Biochemist: How does a small protein grip a surface where water-loving carboxylates crowd beside exposed hydrophobic side chains? That is the problem at this site on the tRNA threonylcarbamoyladenosine biosynthesis protein TsaE, from Alphaproteobacteria.

The target is: MTIRHGAGPGSRLCRAPETGGTGAPAPVVRLASEAETEAFAQRLAPVMAAGGMVLLDGDLGAGKTAFSRALIRALAGAAIEVPSPTFTLVQLYDLPDLPVVHADLYRIEDPDEIDELGLWEAAEDGLALIEWPDRAGGRLDPGALRLSITIAPDGARLVTLHPSGDWTARLGHLTSGNPAAPGSPPRTCS

The starting minibinder is: MPPPSELMREARRENFRIARSGDPERARREFTALYERFSRRLAPPFLDHLTRSFRFWLRRAERRRR

Folding the sequences together gives this model.
């Protein structure tokens, strides 16, 4: 019983009606240091553990690989080596409870090559982290979470979150500023 | 310096297909043949990557069968 529609009924939270496509600004997380990046990765790891596709946008040097490394280490619970997948196209992490594939599509010349990397298979019961997703030419999950990473003038990273599909519910309170600890279960609407 | 992209693509494509074929013993034999076919044509670090990739995908395929 590992199919996606097994996500609990808690997707109906007592809050404003669905805001997808309503013009509300996408949430932005500011990361002023490597320590803040690591802390944010620790907050994201439980959300990512259910698997799927995560797409990382950003210019060269924006910090996509550094962010991916922080996340993979958070998921592993250890400071493992996370080499860049630029030349191999993918790096594979057989973590105890979550298979992770980290891909860099920068060097892809033919989008048909995407079908050969196993990204969809990784997302079925694990996590695919994908840098330079625009090189895929429409071959990625339209329900993926997209993270756009930019550098502010003072050098901080700005991470903008663009959830689709079930990611909107999965990210919930994480993107709403500084909430209380996320240990509270979602309430059903009355 | 990137290795020859077409040779790496061919090896990666066949490796992925073999690992997911559904018969682990046949997949291991086919991987051995694939490795031998490419062992003198690709750099050792990429051959190591192919081996790790094969094991990763085979293990997932085996888990799904239970």

Structural biologist: The structures are all computed, and every verdict on binding is a prediction from them, not a measurement. The binder has 66 residues, so higher numbers always belong to the target.

Biochemist: Binder Arg60 lies against target Pro99, hydrogen-bonds to the Glu121 and Ala122 backbones, and pairs with Asp125. How does R60S affect recognition?

Structural biologist: Predicted recognition suffers badly, and no reliable binding arrangement emerges. Serine may be too small to cover this patch.

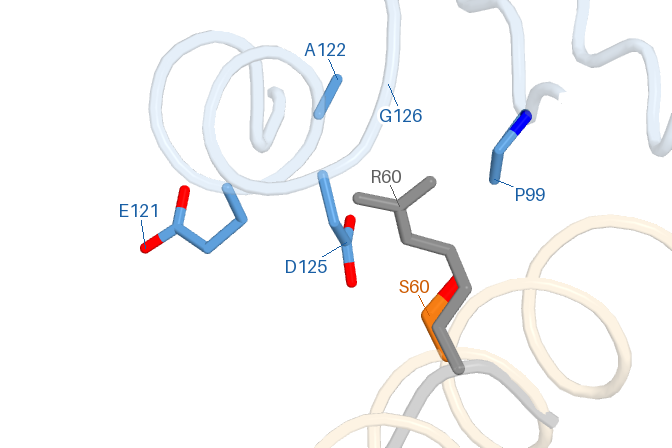
R60S is overlaid on the baseline pose near target Pro99 and Asp125, with the old side chain gray, the new one orange and target residues blue. These views use one predicted model apiece and draw its polar contacts as dashes; some don't hold up in repeat predictions, and the text doesn't count them.

Biochemist: In helix 1, Arg9 forms salt bridges with Asp110 and Glu116, and Arg20 with Glu121. Does R9E+R20Q improve binding, or is it a liability?

Structural biologist: It's a serious predicted liability, leaving the binder's placement uncertain. Glu9 would plausibly repel the target's acids, though the two mutations can't be separated here.

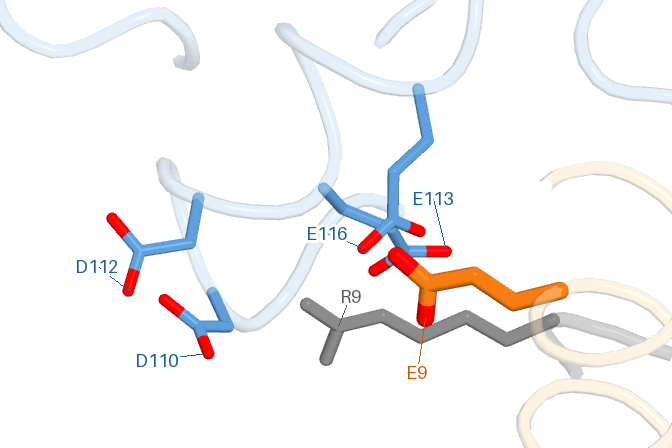
R9E is overlaid on the baseline pose near target Asp110 and Glu116.

Biochemist: Arg12 rests on Leu89, while Arg52 in helix 3 only grazes Gln91. What would you expect from R12K+R52E?

Structural biologist: Expect much weaker binding, with no dependable pose. Lysine keeps the charge but lacks arginine's broad hydrogen-bonding group, and Glu52 adds negative charge facing an acidic target. Either could matter.

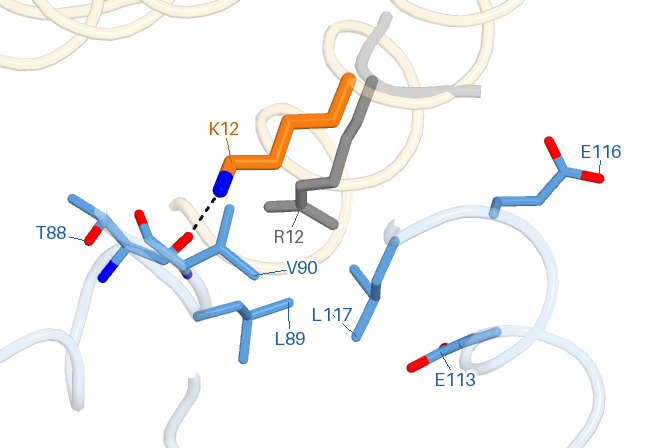
R12K is shown near target Leu89 and Glu113.

Biochemist: Arg13 pairs with Glu116, and Phe16 covers Gly118 and Glu121. How does R13V+F16V stack up against the baseline, still our starting design?

Structural biologist: Far behind it in the prediction, without a settled pose. Short, branched valines probably replace neither the salt bridge nor the ring's broad contact.

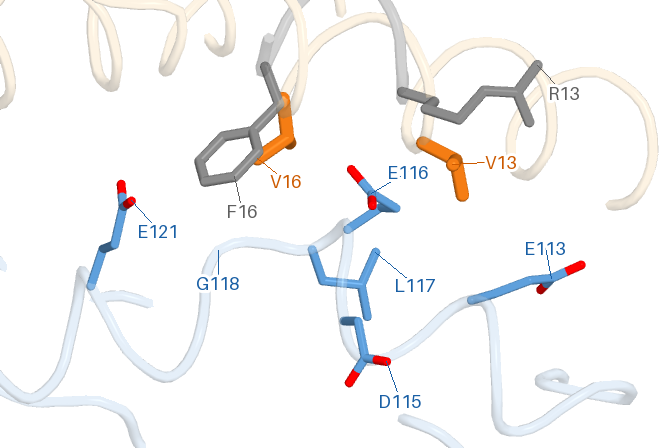
R13V+F16V is shown near target Glu116, Gly118 and Glu121.

Biochemist: Met1 has no lasting target contact, while Arg20 lies along Glu121 and pairs with it. Can you help me understand the effect of M1P+R20Q?

Structural biologist: Modelled recognition suffers greatly, and the docking is unresolved. Both designs containing R20Q fare poorly, which casts suspicion on glutamine there, but neither isolates it.

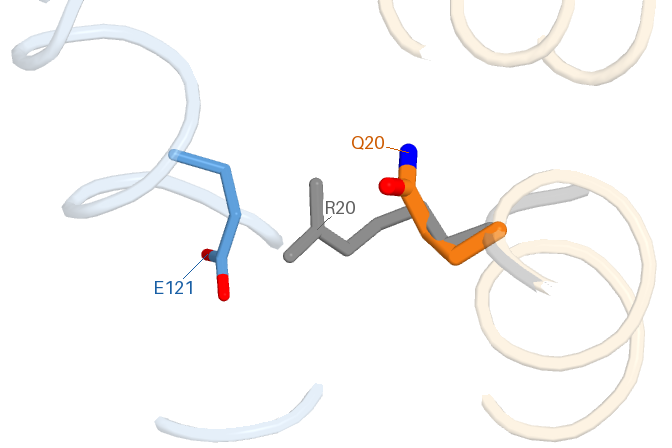
R20Q is overlaid on the baseline pose beside target Glu121.

Biochemist: Pro2, in the opening loop, brushes Phe87, and Phe16 sits over Gly118 and Glu121. Is P2I+F16A an improvement or a liability?

Structural biologist: A large computed liability, with no trustworthy placement. Glycine leaves the target backbone exposed for a flat ring to cover, which alanine probably can't do. The Pro2 mutation may contribute too.

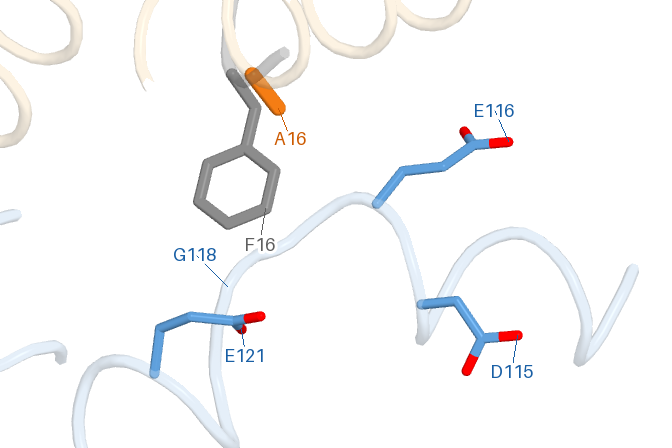
F16A is overlaid on the baseline pose near target Gly118 and Glu121.

Biochemist: Back to Arg60, with its Pro99 contact, backbone hydrogen bonds and Asp125 salt bridge. What should I expect from R60L?

Structural biologist: Expect stronger binding, probably, and this becomes the baseline. Leu60 nestles against Pro99 and Asp125, and Arg64 gains packing on Asp125, though Trp57 loses Glu121. Since leucine helps where serine hurts, nonpolar bulk seems more useful here than polar bonds.

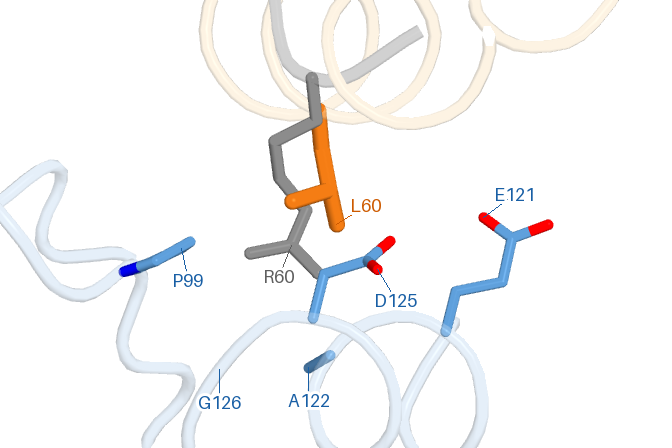
R60L is shown near target Pro99 and Asp125.

Biochemist: In helix 3, His49 touches Thr88 and Val90, and Trp57 contacts Leu92, Val101 and Gly118. How does H49N+W57F compare with the baseline?

Structural biologist: Roughly level in predicted binding, so it isn't kept. Asn49 retains Thr88 and hydrogen-bonds to the Val90 backbone. Phe57 loses Val101, while Arg12 gains Leu117 and Phe56 gains Val100. The gains and losses may cancel.

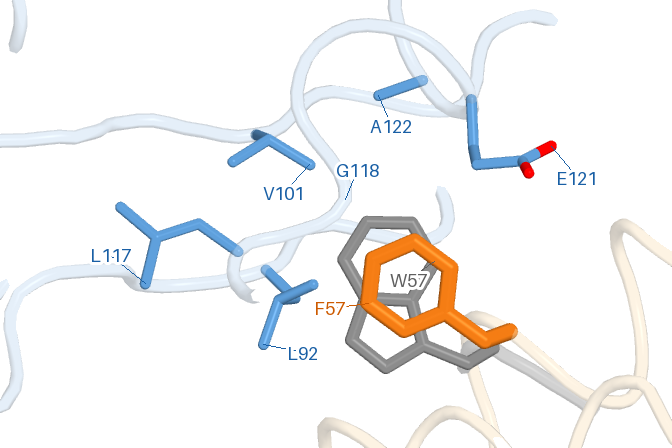
W57F is shown near target Leu92, Val101 and Gly118.

Biochemist: Arg52 has no consistent partner in this baseline. What does R52Y do to recognition?

Structural biologist: Predicted recognition suffers. Tyr52 reaches Leu92 and hydrogen-bonds to the Asp94 backbone, and Arg17 pairs with Glu116. But Arg9 trades its Asp110 and Glu116 salt bridges for Glu113 and the Arg107 backbone. That distant rearrangement may outweigh the local gain.

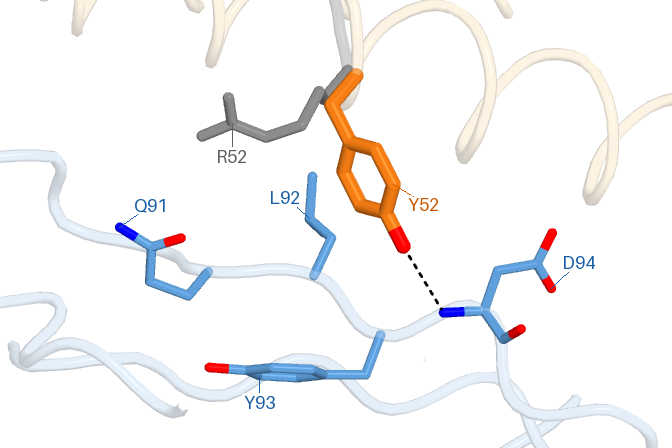
R52Y is shown near target Leu92 and Asp94.

Biochemist: Arg12 now bonds to the Thr88 backbone, rests on Leu89 and pairs with Glu113, while Phe46 leans on Thr88. Does R12D+F46H help or hurt?

Structural biologist: It hurts predicted binding severely. Asp12 only skims Thr88, His46 has no stable contact, and Arg9 loses both salt bridges. A short acid near Glu113 probably unsettles helix 1, although losing Phe46 may also count.

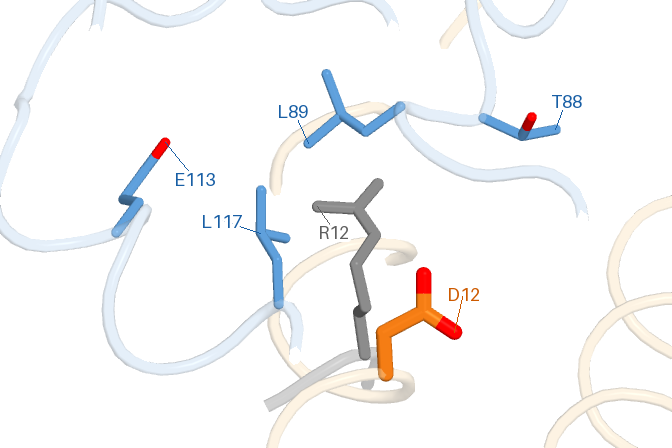
R12D is shown near target Thr88, Leu89 and Glu113.

Biochemist: Neither Ser5, in helix 1, nor Arg52 holds on to the target. What would you expect of S5R+R52Q?

Structural biologist: Expect stronger binding, and both mutations join the baseline. Arg5 hydrogen-bonds to the Arg107 backbone and pairs with Glu113, while Gln52 stays unengaged. Pro2 gains packing on Phe87, and Arg12 on Leu117. Arginine's reach into the acidic patch is the likelier cause, though it isn't tried alone.

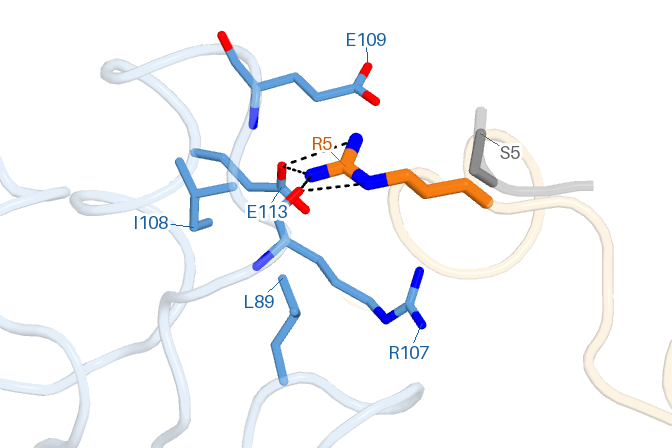
S5R is shown near target Arg107 and Glu113.

Biochemist: Arg9 bridges Asp110 and Glu116, and Arg65 has no regular partner. Where does R9H+R65Q stand against the baseline?

Structural biologist: Behind it, as modelled. His9 touches Glu113 and hydrogen-bonds to Glu116, Gln65 remains free, and Arg12 loses its Glu113 salt bridge. A shorter, mostly neutral histidine probably can't hold two carboxylates as arginine does.

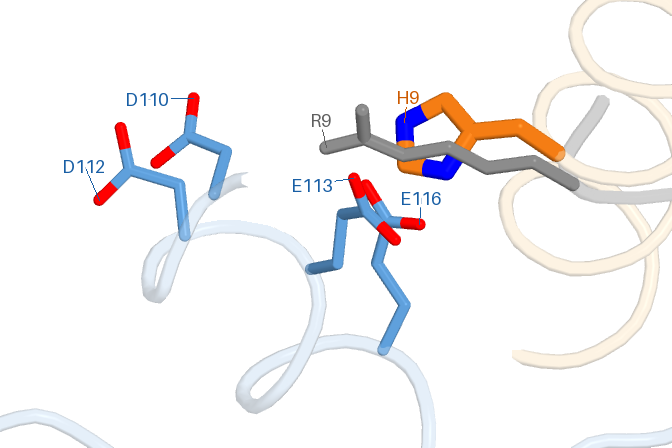
R9H is shown near target Asp110, Glu113 and Glu116.

Biochemist: Trp57 spans Leu92, Val101 and Gly118. How well is the target recognised with W57V?

Structural biologist: Computed recognition suffers sharply. Val57 makes no persistent contact, and Arg12's bridge to Glu113 goes too. Hydrophobicity alone seems insufficient without the size to reach this surface.

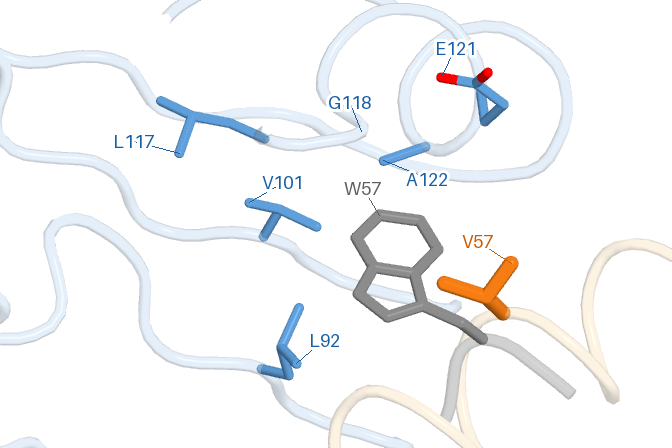
W57V is shown near target Leu92, Val101 and Gly118.

Biochemist: Phe16 covers Gly118 and Glu121, and Phe56 lies across Leu92, Tyr93, Asp94, Pro99 and Val101. Does F16L+F56Y improve binding, or is it a liability?

Structural biologist: It's a predicted liability. Tyr56 keeps the same partners, whereas Leu16 only grazes Glu116, Leu117 and Gly118, and binder Arg5 comes close to the like-charged target Arg107. Losing the ring at 16 is a plausible cause, but tyrosine isn't cleared.

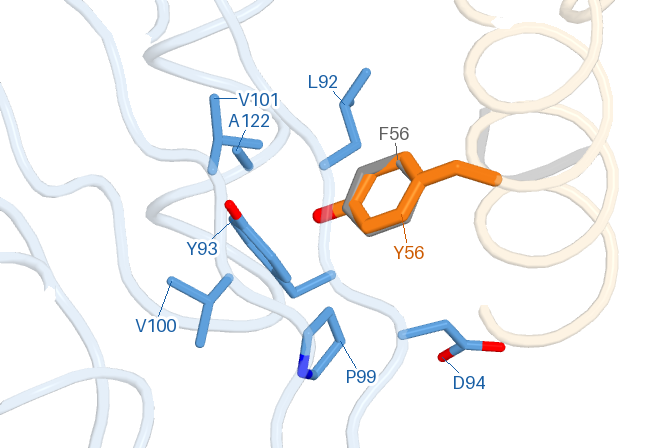
F56Y is shown near target Leu92, Asp94 and Pro99.

Biochemist: Pro2 rests on Phe87, and Arg20 still lies along Glu121 in a salt bridge. What would you expect with P2L+R20M?

Structural biologist: Expect stronger binding, probably, so both are carried forward. Leu2 has no lasting contact, Met20 stays against Glu121 without the charge pairing, and His49 regains Val90. Methionine may suit glutamate's hydrocarbon stem better than polar glutamine does, but the contacts don't clearly explain the gain.

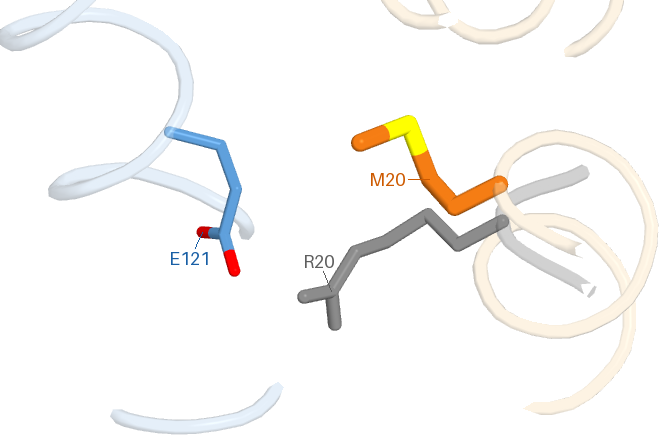
R20M is shown beside target Glu121.

Biochemist: His49 sits against Thr88 and Val90. How does H49N alone stack up against this baseline?

Structural biologist: Behind it in predicted binding. Asn49 again touches Thr88 and bonds to the Val90 backbone, but Arg9 loses packing on Asp110, Phe16 on Gly118, and Trp57 on Val101. The hydrogen bond may cost some overall fit. The earlier level result involves W57F and a different baseline, so it needn't transfer.

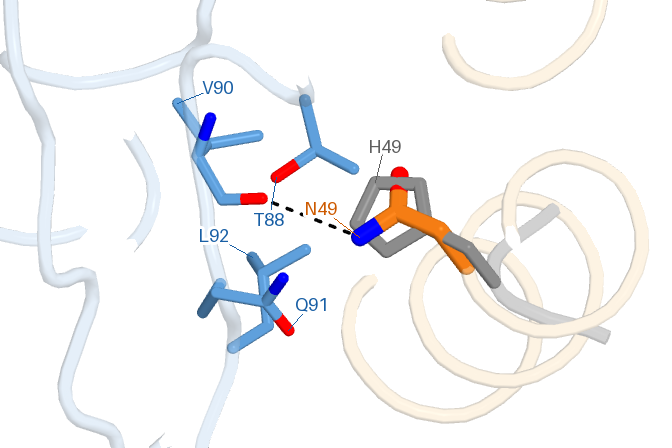
H49N is shown near target Thr88 and Val90.

Biochemist: Which design comes out best overall?

Structural biologist: The one carrying P2L+S5R+R20M+R52Q+R60L, predicted to bind far better than the start, with a confidently modelled interface.

Its sequence is: MLPPRELMREARRENFRIAMSGDPERARREFTALYERFSRRLAPPFLDHLTQSFRFWLRLAERRRR

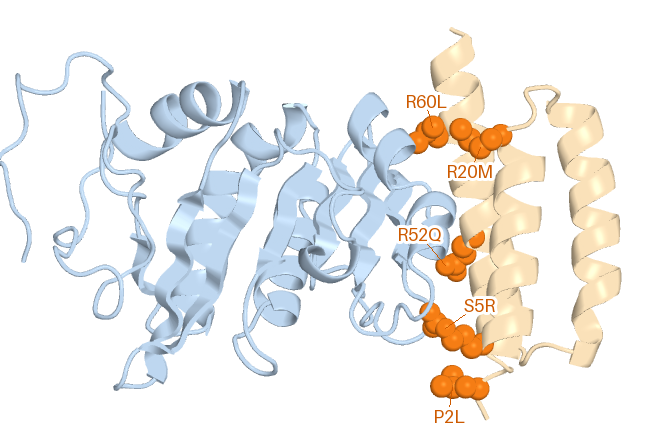
The final complex shows the target in pale blue and the binder in pale orange, with side chains that differ from the start as orange spheres.

Biochemist: So what does this target want from a binder?

Structural biologist: On helix 1, the predictions favor long, positive arginines at 5, 9, 12 and 13, facing target Glu109, Asp110, Glu113 and Glu116. Beyond them, Phe16 lays a ring over Gly118, and Met20 offers a nonpolar chain to Glu121.

On helix 3, they favor large aromatics at 56 and 57 over the target's Leu92 and Val101 strands, and leucine at 60 beside Pro99. Phe46 and His49 cover Thr88. Arg59, Arg63 and Arg64 pair with Asp94, Glu124 and Asp125, though no mutation probes them.

Single mutations argue against valine at 57, serine at 60, tyrosine at 52 and asparagine at 49. Paired ones argue, less directly, against acids at 9 or 12, glutamine at 20 and smaller side chains at 13 or 16. The predictions also discourage buying one new hydrogen bond at the expense of established packing and salt bridges elsewhere.